User: The target is a DUF4926 domain-containing protein from Pseudomonadota.

Target sequence: MPLFNYDDIVKPTHTAPSSARPGSKAWVVGIYEIRHGDFLKKFPDGVVYTIEFEDGMSIEVEEVHLERCDM

Starting minibinder: SLSRKDWRFRLGITPKDENGELGEEYIVIAEDEEELLEVLRELGVEVPKEFIDDFLDSDELVKVVEKKEYELDILKVRRRKR

Predicted structure:
């Protein structure tokens, strides 16, 4: 079950790739549960999110690299 | 529940080298169905109308289009609440 829902405010942790802007505030705009993962070969099985930053840029990030941002 | 007019689309175009290995992904955002179809036309991706209609009407959130020279991912994305 995904940890985050649409419009939740999150930020990538220090473990995230630099392209995901670790520490930057973003909103969840996509939630994808990858099972037996043929259609998204670039990610392992699990939950992947599309997050959108304040400037409108977005990126896909694995759940393990996200934490909730209340501020 | 969302209708097909409520989605935005994120298109990820990832080139393939001569060995079939994936290169750096390019991202294009389509703000609605009309822009999605326009971007697909610009990329030269010829898909039957049924293919797009089936995806848009389904619960699928991701569609992959495999080509010899690239891989295209189409993701349904919501609009951020203000």
């Amino acid at each position: 079950m995904p940890l985050f829902n649409y419009d939740d405010i999150v930020k990538p942790t220090h473990t995230a790739p630099s392209s995901a802007r670790p520490g930057s505030k973003a909103w969840v705009v996509g939630i994808y549960e990858i099972r037996h993962g043929d259609f998204l070969k670039k990610f392992p099985d699990g939950v992947v999110y599309t997050i959108e930053f304040e400037d409108g840029m977005s990126i896909e990030v694995e759940e393990v690299h996200l934490e909730r941002c209340d501020m | 529940s969302l209708s097909r007019k409520d989605w935005r689309f994120r298109l990820g175009i990832t080139p393939k080298d001569e060995n079939g290995e994936l290169g750096e992904e390019y991202i294009v955002i389509a703000e609605d169905e009309e822009e999605l179809l326009e971007v697909l036309r610009e990329l030269g991706v010829e898909v039957p109308k049924e293919f797009i209609d089936d995806f848009l009407d389904s619960d699928e959130l991701v569609k992959v289009v495999e080509k010899k020279e690239y891989e295209l991912d189409i993701l349904k994305v919501r609009r951020r609440k203000r």

Model: All structures and outcomes here are predictions from a model, with no experimental test behind them.

User: What happens with glutamine in place of the binder's Lys76?

Model: Predicted affinity falls, so the starting design remains the reference. This strand position hydrogen-bonds to target Tyr32 through its backbone, which glutamine does too. The contacts don't explain the loss.

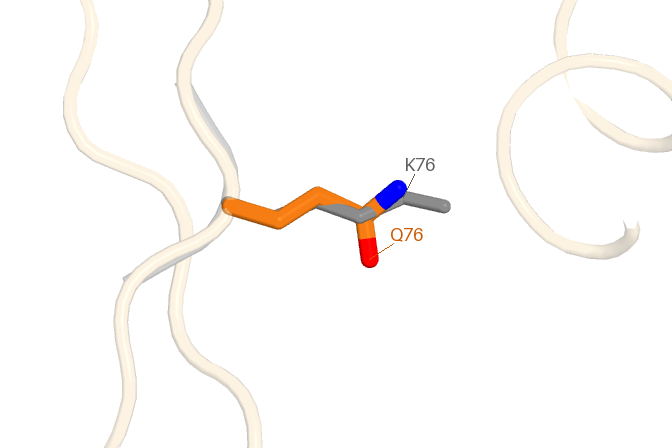
Glutamine in place of Lys76, with the old side chain gray and the new one orange; target residues, blue in close-ups, are too distant to appear. The close-ups each come from a single predicted structure, whose polar contacts are dashed; some don't hold up in repeat predictions, and the text doesn't count them.

User: And proline in place of the binder's Asp73?

Model: Predicted affinity falls sharply. Aspartate rests against target Leu40, whereas the mutant has no reliable placement on the target. Proline lacks a backbone NH and restricts the chain's shape, so it may distort this strand.

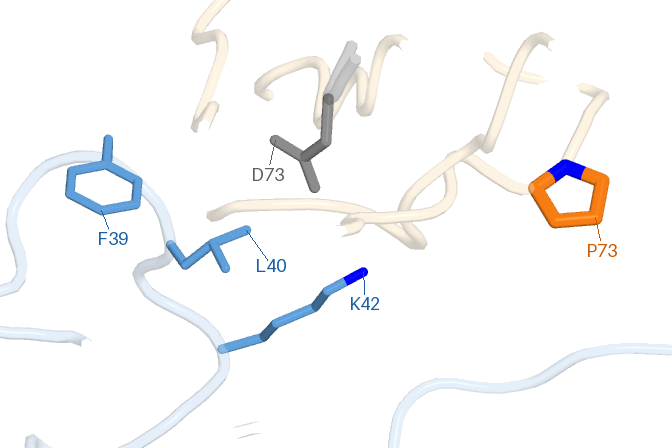
Proline in place of Asp73, overlaid on the reference pose beside target Phe39, Leu40 and Lys42.

User: What if the binder has glycine in place of Arg10, methionine in place of Val64 and tryptophan in place of Asp73?

Model: Predicted affinity holds about level, and the reference stays. Among these strand positions, glycine gives up arginine's salt bridge to target Glu60, and methionine loses valine's contact with target Phe39. Tryptophan lies against Phe39, where aspartate met target Leu40. That aromatic contact might offset the losses, but the effects aren't separated.

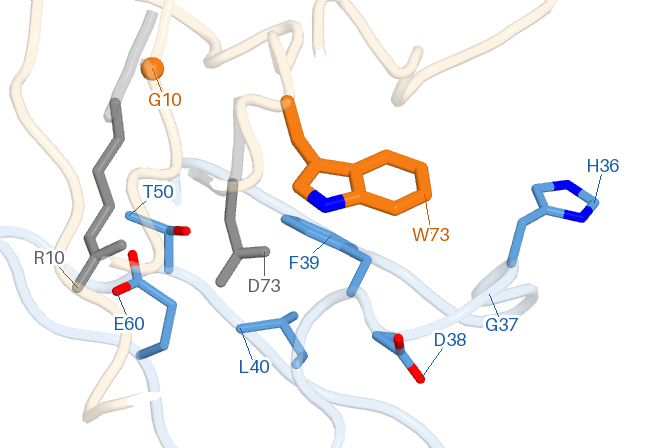
Tryptophan in place of Asp73 and glycine in place of Arg10, with target residues including Phe39, Leu40 and Glu60.

User: How about tyrosine in place of Val62, tryptophan in place of Arg78 and tyrosine in place of Arg80 on the binder?

Model: There is a large fall in predicted affinity, and no dependable bound structure. In the reference, Val62 reaches from a strand to target Tyr32 and Phe39. In the binder's tail, Arg78 meets target Tyr6, while Arg80 lies against target Trp27 and forms a salt bridge with Glu52. Bulky rings may fit poorly, and tyrosine cannot supply that charge pair, but no single change can be blamed.

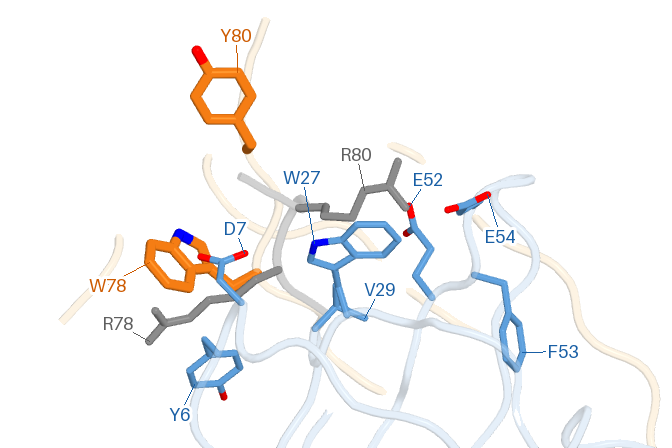
Tyrosine in place of Arg80 and tryptophan in place of Arg78, overlaid on the reference pose near target Tyr6, Trp27 and Glu52.

User: What about a binder with asparagine in place of Leu61, aspartate in place of Leu75 and asparagine in place of Arg80?

Model: Predicted affinity falls steeply, and the mutant's position on the target is uncertain. Both leucines, one in a loop and one in a strand, cover target Tyr32 in the reference. Leu75 also touches target Glu60, which could repel an aspartate. Losing nonpolar cover and arginine's salt bridge to target Glu52 may contribute as well.

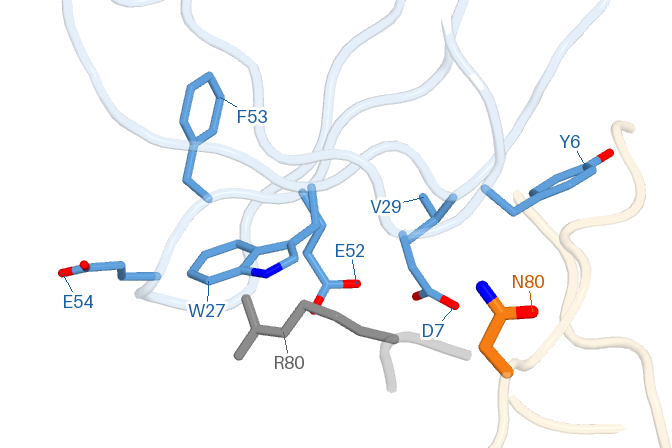
Asparagine in place of Arg80, overlaid on the reference pose near target Trp27, Glu52 and Phe53.

User: And lysine in place of the binder's Glu42?

Model: Predicted affinity is essentially unchanged, so the reference stands. Neither residue makes lasting contact with the target from this helix, which may be why reversing the charge matters little. Elsewhere, binder Val62 loses touch with target Phe39.

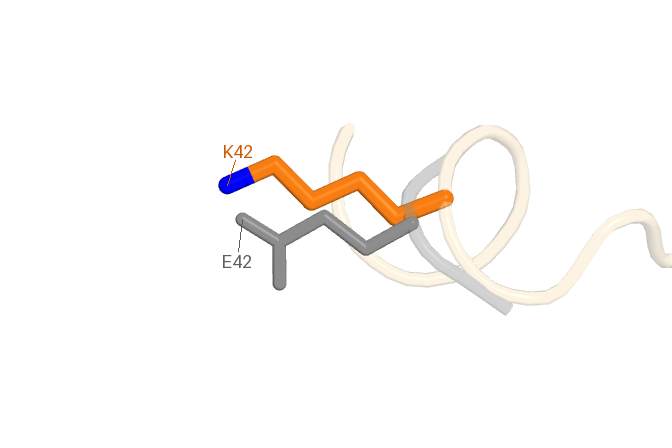
Lysine in place of Glu42, with no target residue near enough to draw.

User: What does glutamate in place of the binder's Asp73 do?

Model: Predicted affinity rises, and this mutant becomes the reference. Glutamate keeps the contact with target Leu40 and adds a hydrogen bond to its backbone. Binder Leu75 now reaches Leu40 too. The extra methylene plausibly brings the same acidic group within hydrogen-bonding distance.

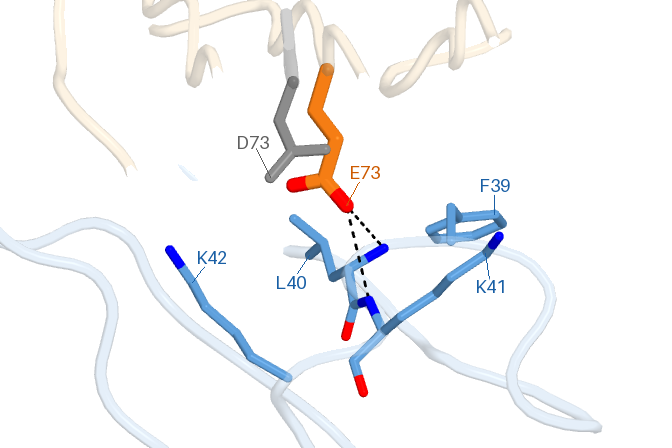
Glutamate in place of Asp73, beside target Phe39, Leu40, Lys41 and Lys42.

User: What about asparagine in place of the binder's Leu61, on its own?

Model: Against the new reference, predicted affinity falls. Asparagine still touches target Tyr32 and adds hydrogen bonds to target Tyr6 and the backbone of Ile31. Polar groups must shed water to form such bonds, so these may not repay the loss of leucine's nonpolar surface in this setting.

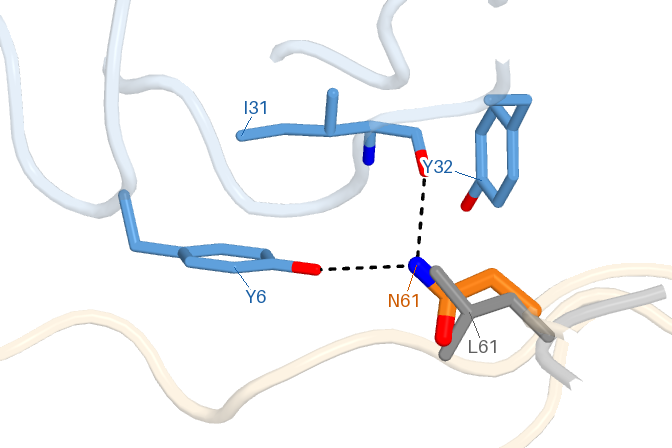
Asparagine in place of Leu61, with target Tyr6, Ile31 and Tyr32.

User: Suppose the binder has glutamine in place of Arg10, phenylalanine in place of Leu61 and leucine in place of Val64.

Model: Predicted affinity falls a long way, with no trustworthy pose to inspect. In the reference, Arg10 hydrogen-bonds to target Ser58 and pairs with Glu60, and neutral glutamine cannot keep that salt bridge. The other changes add bulk beside target Tyr32 and Phe39. An earlier mutant lost Arg10 without an overall cost, so charge alone may not explain this.

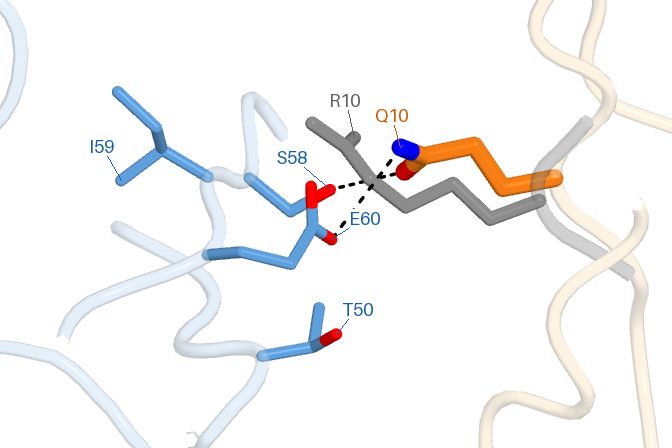
Glutamine in place of Arg10, with target Thr50, Ser58, Ile59 and Glu60.

User: And lysine in place of Arg10 with serine in place of Lys67, both on the binder?

Model: This pair raises predicted affinity and joins Glu73 in the reference. Lysine preserves arginine's hydrogen bonds to target Ser58 and its salt bridge to Glu60. Loop position 67 has no persistent target contact before or after. Binder Arg78 gains packing against target Val29, while binder Val64 eases off target Phe39. Neither change is isolated, and the contacts offer no clear cause.

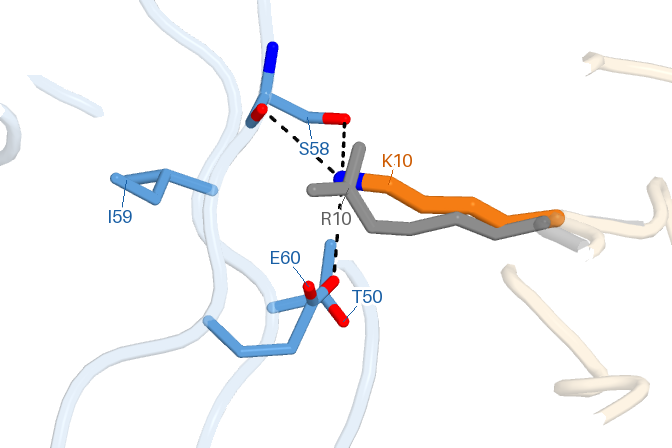
Lysine in place of Arg10, with target Thr50, Ser58, Ile59 and Glu60.

User: What about proline in place of Gly12, glycine in place of Asp59 and asparagine in place of Leu61 on the binder?

Model: Predicted affinity hardly moves, and none is kept. Proline reaches target Phe39 from a strand position where glycine had no stable contact, and loop position 59 stays off the interface. Asparagine again bonds to target Tyr6 and Ile31. Nearby packing shifts, and binder Glu73 loses its hydrogen bond to target Leu40. Since asparagine alone was unfavorable, its companions may be compensating.

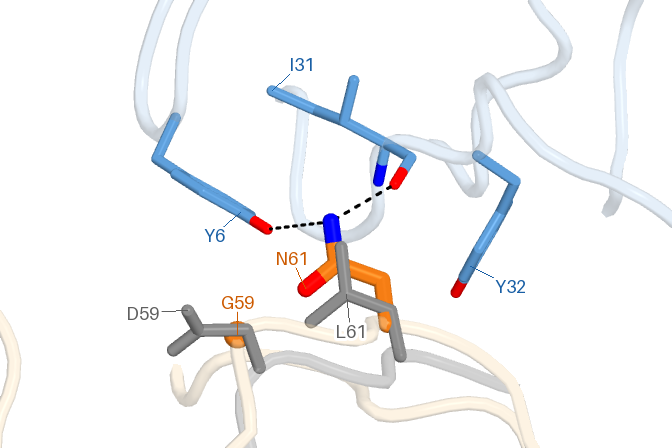
Asparagine in place of Leu61 and glycine in place of Asp59, with target Tyr6, Ile31 and Tyr32.

User: How does the binder fare with phenylalanine in place of Val64 and leucine in place of Lys81?

Model: Its predicted affinity falls. Valine only grazes target Asp38 and Phe39, whereas phenylalanine settles against Phe39 and Lys41, and salt bridges appear elsewhere to target Lys41 and Lys42. Leucine keeps the tail's backbone hydrogen bond and packing with target Asp7, though binder Arg78 loses its packing with target Val29. Removing a positive charge near Asp7 might hurt, but the contacts don't settle it.

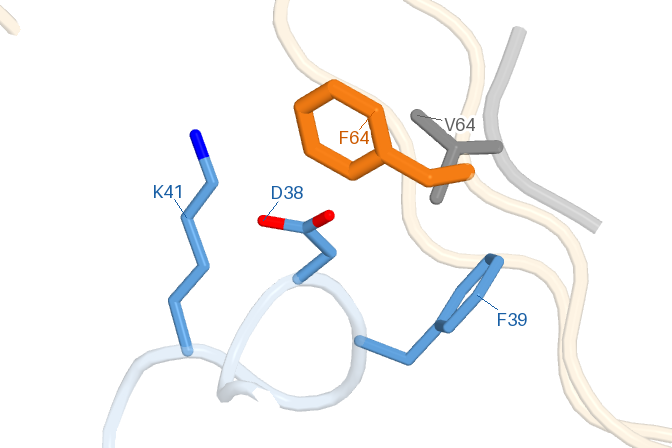
Phenylalanine in place of Val64, with target Asp38, Phe39 and Lys41.

User: And a binder with leucine in place of Val64, histidine in place of Leu75 and threonine in place of Lys81?

Model: The fall in predicted affinity is large. Leu64 only brushes target Phe39. Histidine keeps Leu75's contacts with target Tyr32 and Leu40, loses Glu60 and hydrogen-bonds to Tyr32. Threonine adds a hydrogen bond to target Asp7. A polar ring in a nonpolar patch, or the tail's lost charge, could outweigh those new bonds.

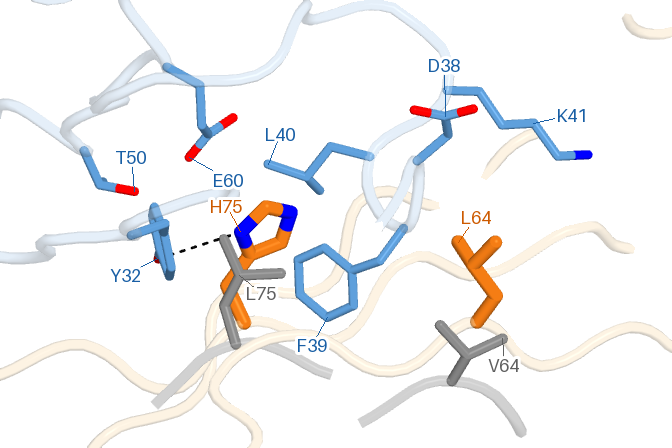
Histidine in place of Leu75 and leucine in place of Val64, with target residues including Tyr32, Phe39, Leu40 and Glu60.

User: What happens with histidine in place of the binder's Arg78?

Model: Predicted affinity stays about the same, and the reference keeps arginine. Histidine likewise lies against target Tyr6 and Val29 and retains the backbone-to-backbone hydrogen bond with Val29. That suggests packing and backbone pairing matter more here than charge.

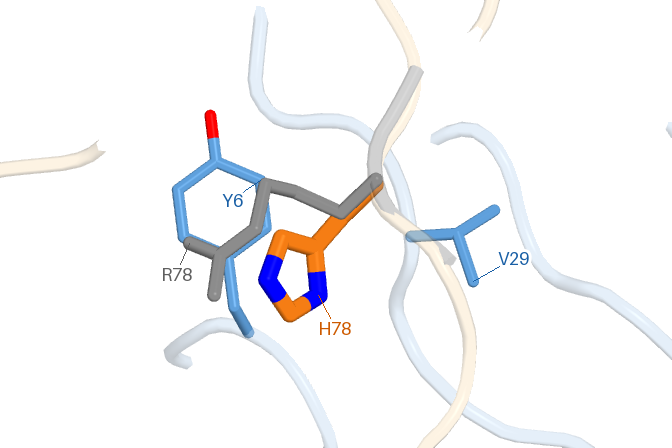
Histidine in place of Arg78, with target Tyr6 and Val29.

User: And valine in place of the binder's Lys16?

Model: There is no appreciable shift in predicted affinity, so lysine stays. Neither side chain engages the target consistently from this loop. Binder Val64 regains contact with target Phe39, without evident benefit.

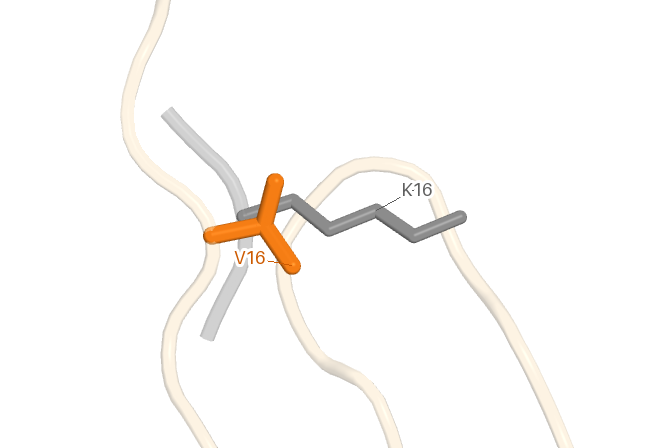
Valine in place of Lys16, with no target residue close enough to show.

User: What about proline in place of Gly12, lysine in place of Glu34 and leucine in place of Val77 on the binder?

Model: Predicted affinity rises, making this mutant the reference. On its strand, leucine keeps valine's contact with target Val29 and also reaches Thr50. Proline again meets target Phe39, as do binder Glu25 and Ile27, while binder Val62 moves from Phe39 to target Leu40. Helix position 34 remains outside the interface. Binder Glu73 loses its hydrogen bond to Leu40, and binder Leu75 leaves target Glu60. Fuller nonpolar packing may explain the gain, but no change earns the credit alone.

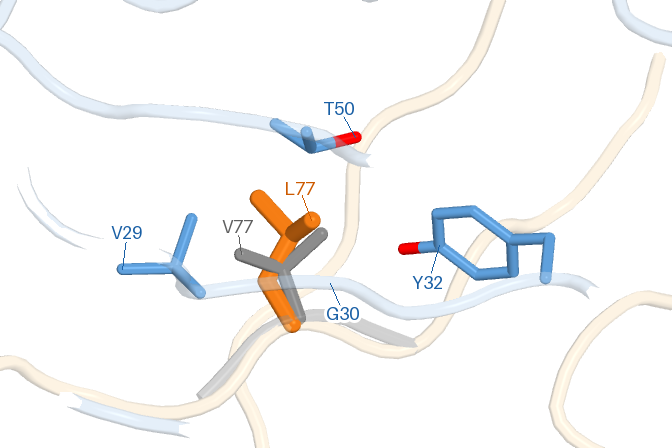
Leucine in place of Val77, with target Val29, Gly30, Tyr32 and Thr50.

User: Which design comes out best overall?

Model: This latest reference, whose modelled interface is confident and whose predicted affinity is far above the starting design's. It carries Lys10, Pro12, Lys34, Ser67, Glu73 and Leu77.

Final sequence: SLSRKDWRFKLPITPKDENGELGEEYIVIAEDEKELLEVLRELGVEVPKEFIDDFLDSDELVKVVESKEYELEILKLRRRKR

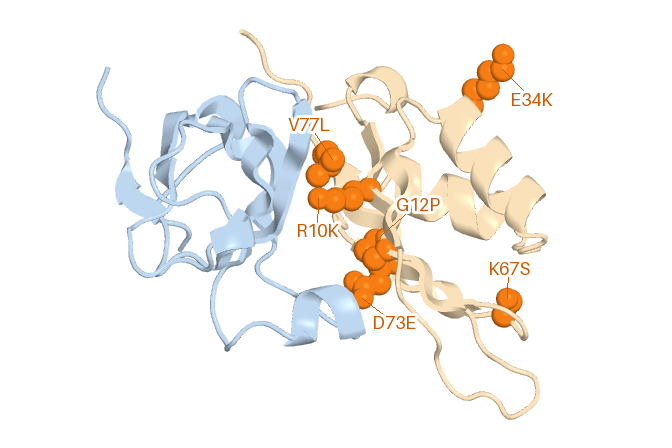
The final complex, with the target pale blue, the binder pale orange and side chains that differ from the start as orange spheres.

User: What does this target want from a binder?

Model: The predictions favor a strand and tail whose backbone, at binder positions 76, 78 and 81, hydrogen-bonds to target Tyr32, Val29 and Asp7. Around these they favor nonpolar side chains: binder Leu61, Val62 and Leu75 over target Tyr32, binder Leu77 against target Val29 and Thr50, and binder Pro12 and Ile27 beside target Phe39.

The favored design also answers target Glu52 with binder Arg8 and Arg80, and target Glu60 with binder Lys10. At binder position 73, glutamate is preferred to aspartate, and it ends up hydrogen-bonding to the backbone of target Asp38 and Phe39.

The predictions argue against proline at binder position 73, glutamine at 76 and asparagine alone at 61. Less certainly, since the changes came in groups, they disfavor polar residues at 75, replacing Arg80 or Lys81, and adding several bulky side chains together. Extra hydrogen bonds alone do not ensure higher predicted affinity.